# Binding an acidic helical surface with a minibinder

A surface that mixes carboxylates with exposed hydrocarbon poses a chemical problem. A binder has to cover the nonpolar side chains without leaving the nearby acids deprived of both water and a partner. Here the surface belongs to a four-helix bundle protein from Bacteroidota, possibly one domain of a longer chain, and the binder has 63 residues.

Target sequence: MDQPKNLQQRTKKYSLDIIKVFQSLPKTTEAQILGKQLLRSGTSVGANTRSAFRGRSGKEFRAKLSIVVEEADEAIFWLELIKESGILVCDDLENLIEESDALVSIFISIIKKNAES

Starting binder: MSRRLIRLLLRAQARQYKRRGGLENLEEFVKYVRELVREYVDDEEEVEEFVRIFVEFVREMMR

Predicted starting complex, target first:
Amino acid sequence: MDQPKNLQQRTKKYSLDIIKVFQSLPKTTEAQILGKQLLRSGTSVGANTRSAFRGRSGKEFRAKLSIVVEEADEAIFWLELIKESGILVCDDLENLIEESDALVSIFISIIKKNAES
Amino acid sequence: MSRRLIRLLLRAQARQYKRRGGLENLEEFVKYVRELVREYVDDEEEVEEFVRIFVEFVREMMR
């Protein structure tokens, strides 16, 4: 389950799903501003996951994964704002919040297990 | 494990509980969360503090 290839593929898919949400946003100022924040934080999840598995030490690995957790949590905040404001009404918002939560839980577990090795 | 990462884990758990419609099994879910926190925290007083934080997140999310 925690194989590097599977996590990198999963977070890449997550990043692509974030991009699809951004592309669906109305062109209003507030939607575009919130959407850009979501885009940065959401795609950083995948980028930092990839970076973590290229790290040279367990300490660097855990530091990078801590960043991934923070970025996933930030993405949740932007998704919640977009959803609760009514800017976009789409099941994809809740699906991404749920996936973000799953990724948070997975990466925290990995950080703990790595610290114990 | 930083206190901040544990709080993020607890927020994720609270959202999961909310997605299940706030089932009447909150006490059962709290037992699960307590055991989960014990994986990260050795001090039982701190464990109970995090359990209270989780319950507070659930209350905020269910409002």

All structures are computed, and every change in binding reflects a prediction of how good the variant's interface is, with nothing measured.

At the start, binder helix 1 lies along the target's helices. Its Leu5, Leu8, Leu9 and Ala12 meet a stretch comprising target Val69, Asp73, Asp101, Ser105 and Ile108, while its Arg4, Arg15 and Arg19 pair with acids. Binder Met1, along with Glu39 and Tyr40 of helix 2, sits around target Lys112. Each mutant is made from the best design so far and compared with it.

## The arginines facing the acidic patch

The first mutant combines Arg15→Lys and Arg19→Gln in helix 1, and is predicted to destabilize the complex greatly. Binder Arg15 originally rests against target Ile76 and forms salt bridges with Glu80 and Asp101. Binder Arg19 pairs with target Glu94 and Asp101 while lying against Ile97 and Glu98. Lysine shortens one cation and glutamine neutralizes the other, and the mutant cannot be placed reliably on the target. Either change could be responsible.

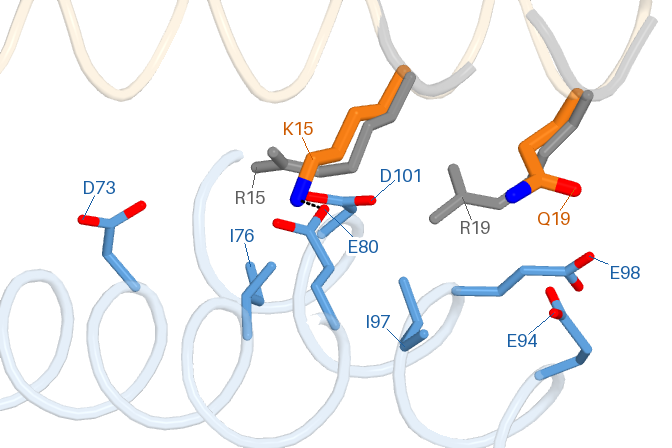
Arg15→Lys and Arg19→Gln, with old side chains in gray, new ones in orange, and target residues including Glu80, Glu94 and Asp101 in blue. In every panel, a dashed line is a polar contact in that particular model; the discussion ignores those that don't recur across predictions.

Arg15→Gln alone gives a large predicted loss. Glutamine can donate hydrogen bonds, but it has neither the charge nor the length that lets arginine link target Glu80 and Asp101. No dependable binding geometry emerges, which suggests that this link helps to position the whole helix.

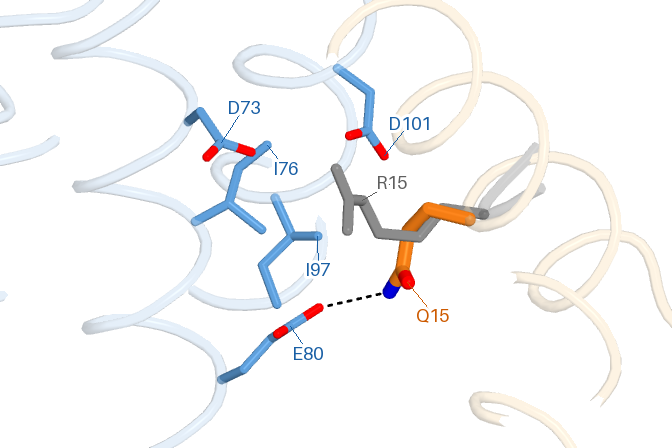
Arg15→Gln among target Asp73, Ile76, Glu80, Ile97 and Asp101.

## The surface around target Ile108

For Leu9→Ile in helix 1, the predicted effect is strongly negative. The leucine fits against target Ser105 and Ile108, whereas the mutant has no well-defined placement. These side chains are isomers, so shape is the likely cause: isoleucine branches next to the backbone and may not project its carbons toward the same spot.

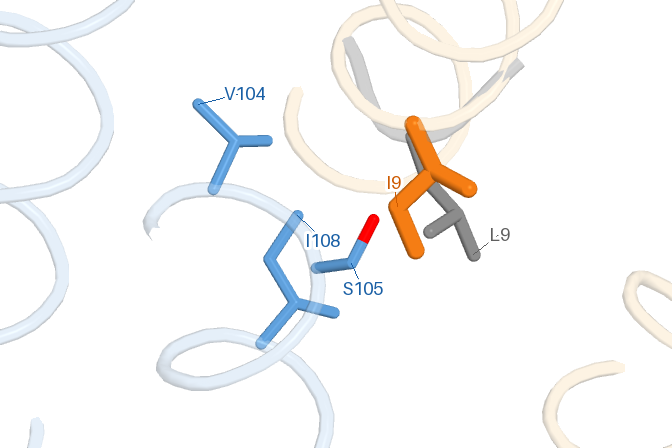
Leu9→Ile beside target Val104, Ser105 and Ile108.

Pairing Leu9→Met with Glu39→Asp in helix 2 is predicted to destabilize the complex. Methionine keeps the contact with target Ile108 but gives up Ser105, and the shorter aspartate only grazes target Lys112, against which glutamate had rested. Both substitutions thin the packing, and their shares of the loss cannot be separated.

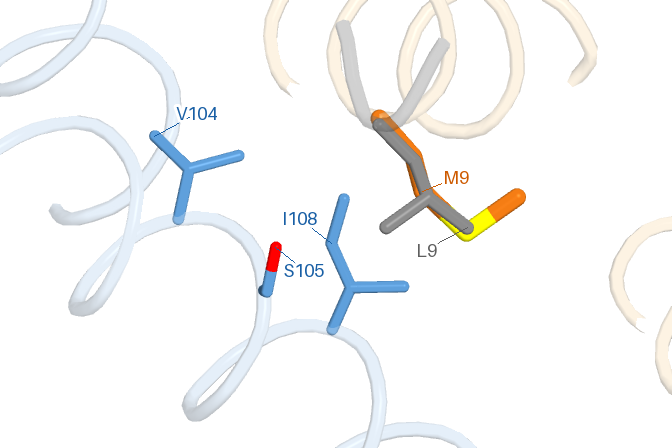
Leu9→Met with target Val104, Ser105 and Ile108.

## The surroundings of target Asp101

Arg19→Lys brings a large predicted loss. The binder's salt bridges to target Glu94 and Asp101 disappear, as does its contact with Ile97, and the lysine pairs with Glu98 instead. A new contact between binder Leu8 and target Glu70 does not make up the difference. Since charge is conserved, the advantage probably lies in arginine's broad guanidinium group, which can engage neighboring carboxylates simultaneously.

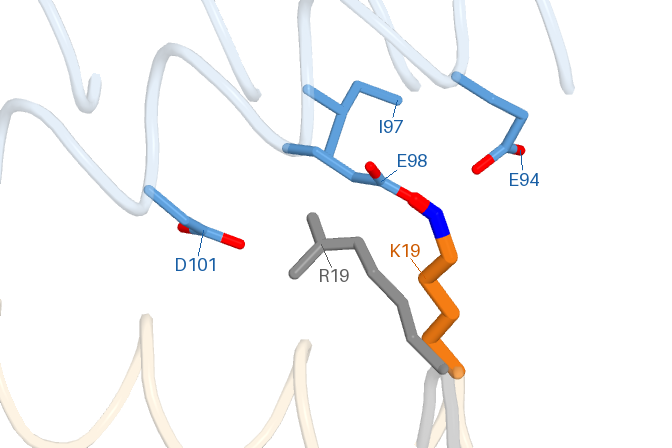
Arg19→Lys near target Glu94, Ile97, Glu98 and Asp101.

Ala12→Val, in the middle of helix 1, is predicted to stabilize the complex. Alanine touches only target Asp101, while valine also reaches Val104. Its extra methyl groups plausibly fill a small gap beside that nonpolar side chain. Binder Arg19 also gains a salt bridge to target Glu98. This mutant becomes the best design so far, and Val12 is carried forward.

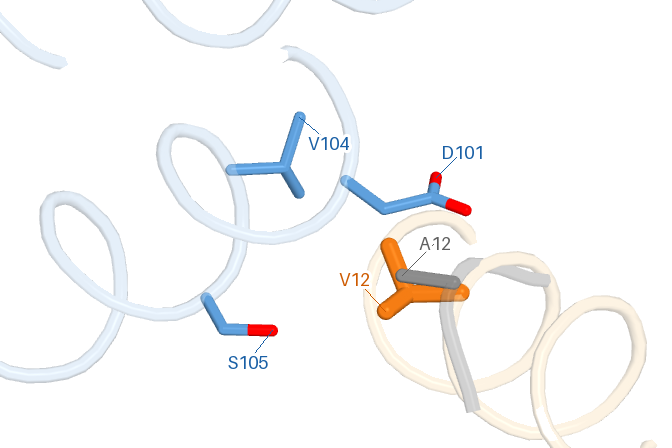
Ala12→Val beside target Asp101, Val104 and Ser105.

With Arg15→Lys and Tyr40→His together, the predicted effect is strongly negative. In the best design so far, binder Arg15 lies against target Ile76 and pairs with Asp101, while binder Tyr40 covers target Ile108 and Lys112. The mutant's position on the target is uncertain. Lysine's shorter reach and histidine's smaller, more polar ring could each contribute.

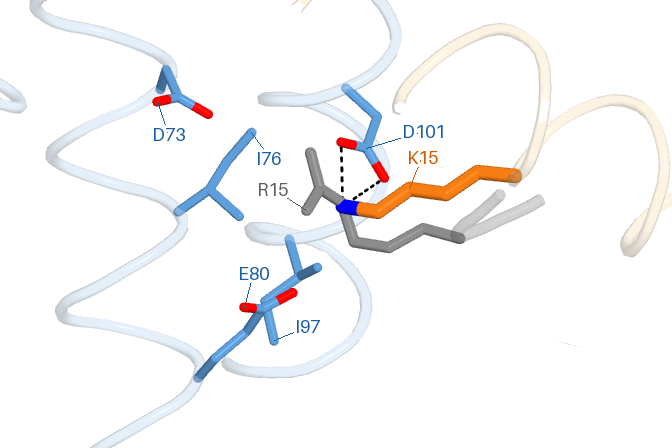
Arg15→Lys with target residues including Ile76, Glu80 and Asp101.

Arg15→Ile is predicted to destabilize the complex severely. A hydrocarbon might seem a reasonable neighbor for target Ile76, but it cannot replace the salt bridge to Asp101, and no convincing arrangement of the chains results. Nonpolar character alone appears insufficient among these acids.

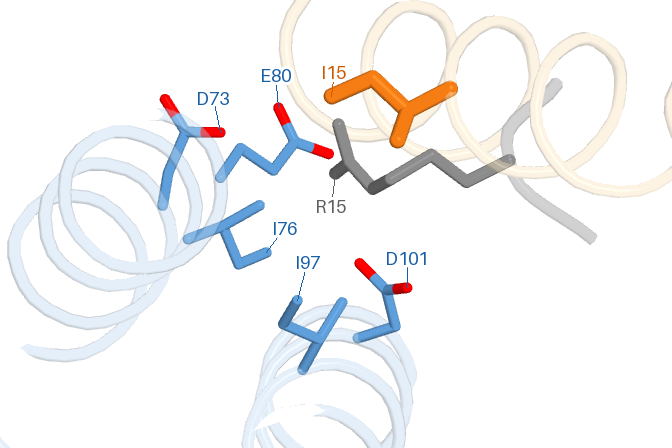
Arg15→Ile among target Asp73, Ile76, Glu80, Ile97 and Asp101.

Combining Met1→Gly and Val12→His produces a large predicted loss. Glycine removes the side chain that extends from the binder's N-terminal loop over target Ile108, Ile111 and Lys112. Histidine puts a bulky, polar ring where valine meets target Asp101 and Val104. Lost packing and crowding are both plausible, but there is no trustworthy model of the complex to distinguish them.

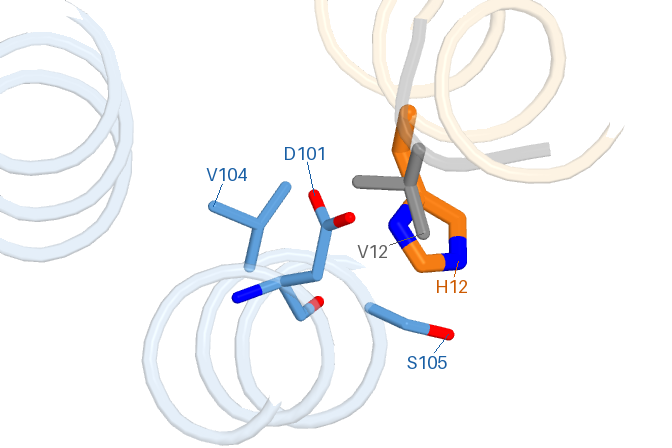
Val12→His next to target Asp101, Val104 and Ser105.

## The middle of helix 1 and the supporting helices

Leu8→Ile and Gln16→Arg, both in helix 1, yield a predicted gain. In the best design so far, binder Leu8 contacts only target Asp73, whereas isoleucine reaches Val69, Glu70, Asp73 and Val104. Nearby, binder Leu5 picks up target Ser66 and binder Arg11 forms a salt bridge with target Asp73, although binder Leu9 loses target Ser105.

Position 16 makes no persistent target contact before or after. The contacts therefore point toward a better fit at position 8, but the added positive charge could also help near an acidic surface. Both substitutions are carried forward.

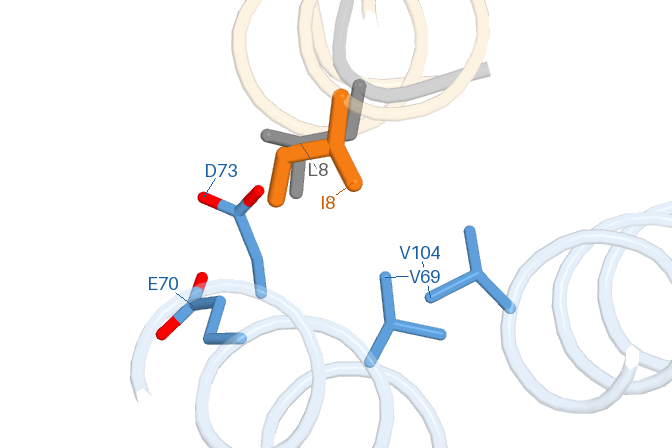
Leu8→Ile with target Val69, Glu70, Asp73 and Val104.

Val12→Ala with Glu39→Tyr leaves predicted stability about the same. Alanine loses target Val104, and binder Arg19 loses its salt bridge to target Glu98. Meanwhile, tyrosine lies against target Lys112 and makes a backbone hydrogen bond with it, where glutamate had only brushed it. Binder Tyr40 gains a hydrogen bond to the backbone of target Ser109, and binder Leu9 regains target Ser105. Gains and losses may cancel, and neither substitution is kept.

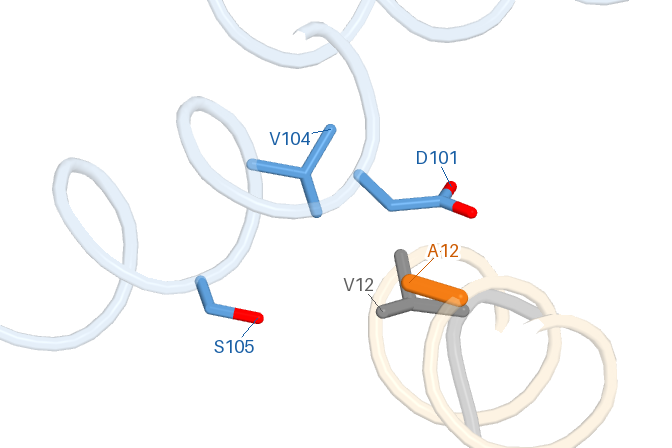
Val12→Ala beside target Asp101, Val104 and Ser105.

The predicted effect of Glu28→Lys in helix 2 is neutral. Neither side chain has a lasting contact with the target, so making the binder more positive seems to offer little at this distance from the acids. Glu28 stays.

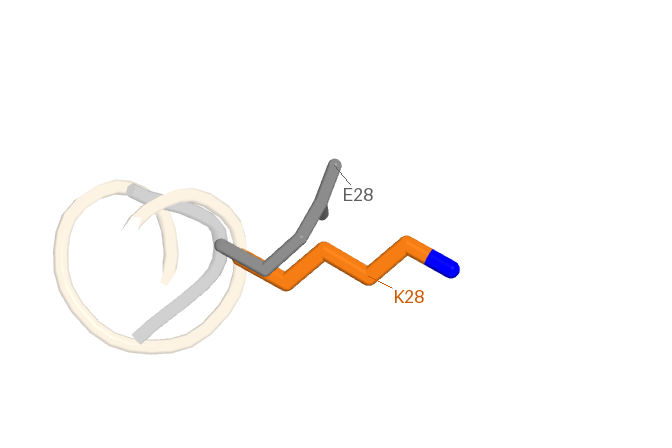
Glu28→Lys, with no target residue close enough to be drawn.

Ile8→Thr, together with Phe29→Glu in helix 2, results in a predicted loss. Threonine retains target Val69 and Asp73 but loses Glu70 and Val104, and binder Arg4 also slips away from target Glu70. Threonine is branched like isoleucine, but its hydroxyl may suit this spot poorly. Binder position 29 has no steady target contact in either form, yet exchanging an aromatic ring for a charge could disturb the binder's own fold.

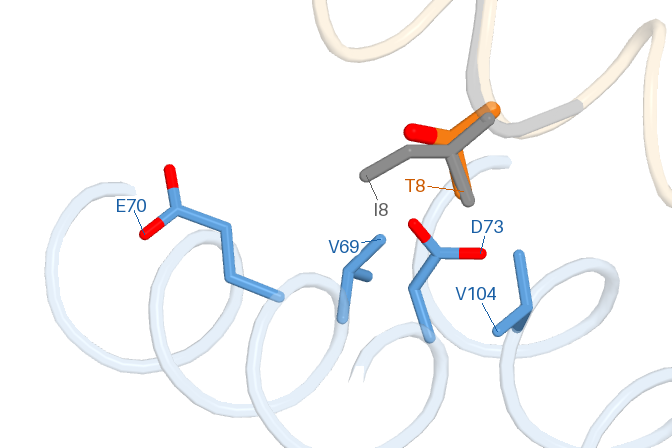
Ile8→Thr near target Val69, Glu70, Asp73 and Val104.

Gln13→Glu in helix 1 and Val55→Ile in helix 3 make no appreciable predicted difference. Binder residue 13 only skims target Ser105 in either form, and residue 55 has no regular partner on the target. These peripheral changes appear tolerated, but they are not adopted.

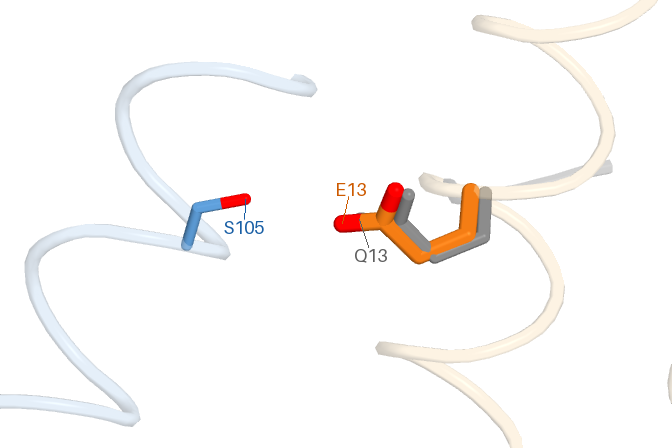
Gln13→Glu beside target Ser105.

## The face around target Asp73

Ile8→Asn is predicted to destabilize the complex sharply. Isoleucine spans target Val69, Glu70, Asp73 and Val104, while the asparagine mutant finds no reliable placement. A polar amide is probably costly to bury against the valines, and asparagine is also a poor helix former.

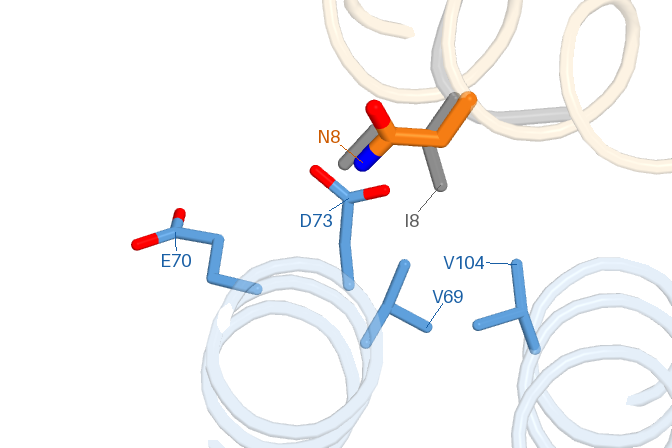
Ile8→Asn among target Val69, Glu70, Asp73 and Val104.

For Arg4→Pro with Arg15→Glu, the predicted loss is large. Proline replaces a side chain that rests on target Glu70 and may distort the start of helix 1. Glutamate places a negative charge where arginine had paired with target Glu80 and Asp101, so repulsion is likely. The modelled complex is too uncertain to show either effect directly.

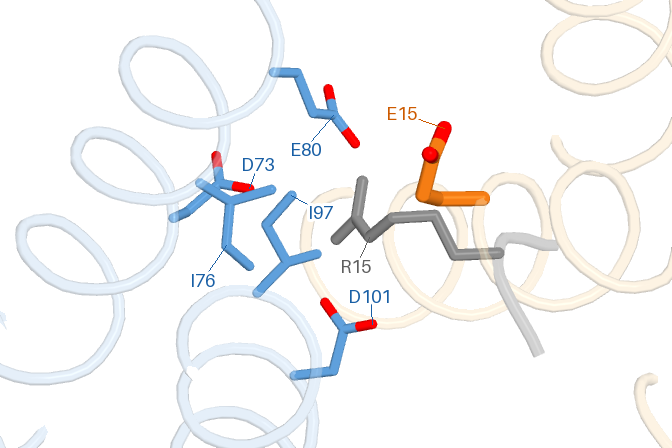
Arg15→Glu with target residues including Ile76, Glu80 and Asp101.

Arg11→Lys in helix 1 is predicted to leave stability essentially unchanged. Lysine preserves the salt bridge to target Asp73. In contrast to binder position 19, which serves a cluster of acids, this simple pairing seems to accept either cation. The design keeps Arg11.

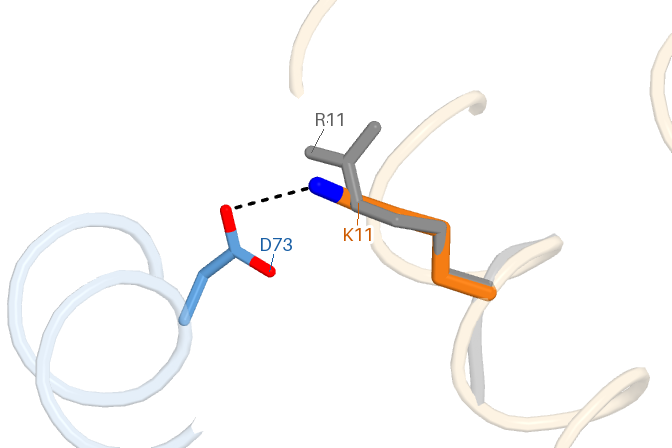
Arg11→Lys next to target Asp73.

Ile8→Ala with Arg20→Lys, both in helix 1, has a roughly neutral predicted effect. Alanine retains only target Asp73, and binder Arg4 loses target Glu70, while residue 20 has no consistent target contact in either form. The contacts do not explain why so much packing can go at so little cost. Taken with the threonine and asparagine mutants, the result suggests that avoiding polarity at position 8 matters more than size. Neither substitution is retained.

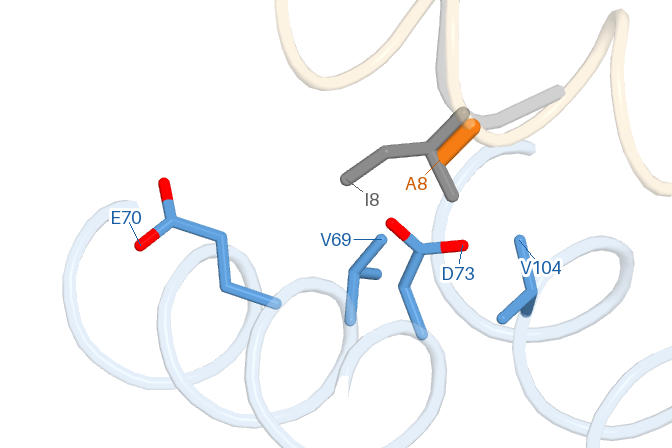
Ile8→Ala with target Val69, Glu70, Asp73 and Val104.

## The interface as a whole

The best design overall carries Leu8→Ile, Ala12→Val and Gln16→Arg. It shows a predicted gain over the start, and its interface is modelled with confidence.

Final binder: MSRRLIRILLRVQARRYKRRGGLENLEEFVKYVRELVREYVDDEEEVEEFVRIFVEFVREMMR

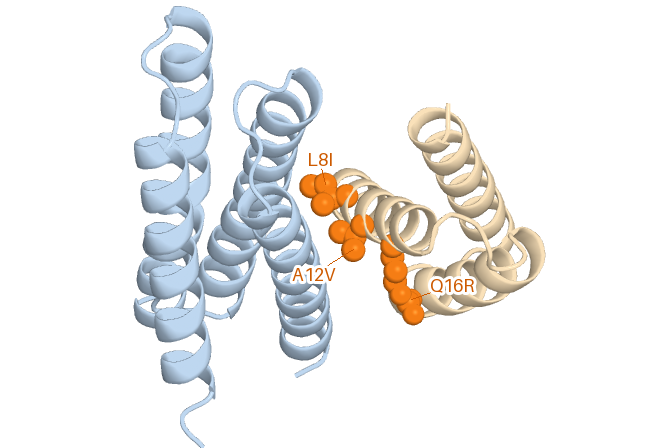
The final complex, with the target in pale blue, the binder in pale orange, and side chains that differ from the start as orange spheres.

The predictions favor a helix that presents arginines to the acidic patch and well-fitted nonpolar side chains beside it. Binder Arg15 links target Glu80 and Asp101, and binder Arg19 engages target Glu94, Glu98 and Asp101. Every mutant that replaces either arginine suffers a large predicted loss, even with lysine, although lysine at 15 appears only alongside other substitutions. At binder position 11, either cation serves target Asp73.

Along the middle of the helix, the predictions favor leucine at 9 against target Ile108, valine at 12 against target Val104, and a nonpolar residue at 8, where isoleucine makes the broadest contact and alanine appears tolerated. Binder Met1 and Tyr40 cover the area around target Ile108 and Lys112 and are reasonable to keep, though neither is tested alone. The changes to avoid, on these predictions, are shortening, neutralizing or reversing the charged side chains at 15 and 19, branching next to the backbone at 9, and placing a polar group at 8.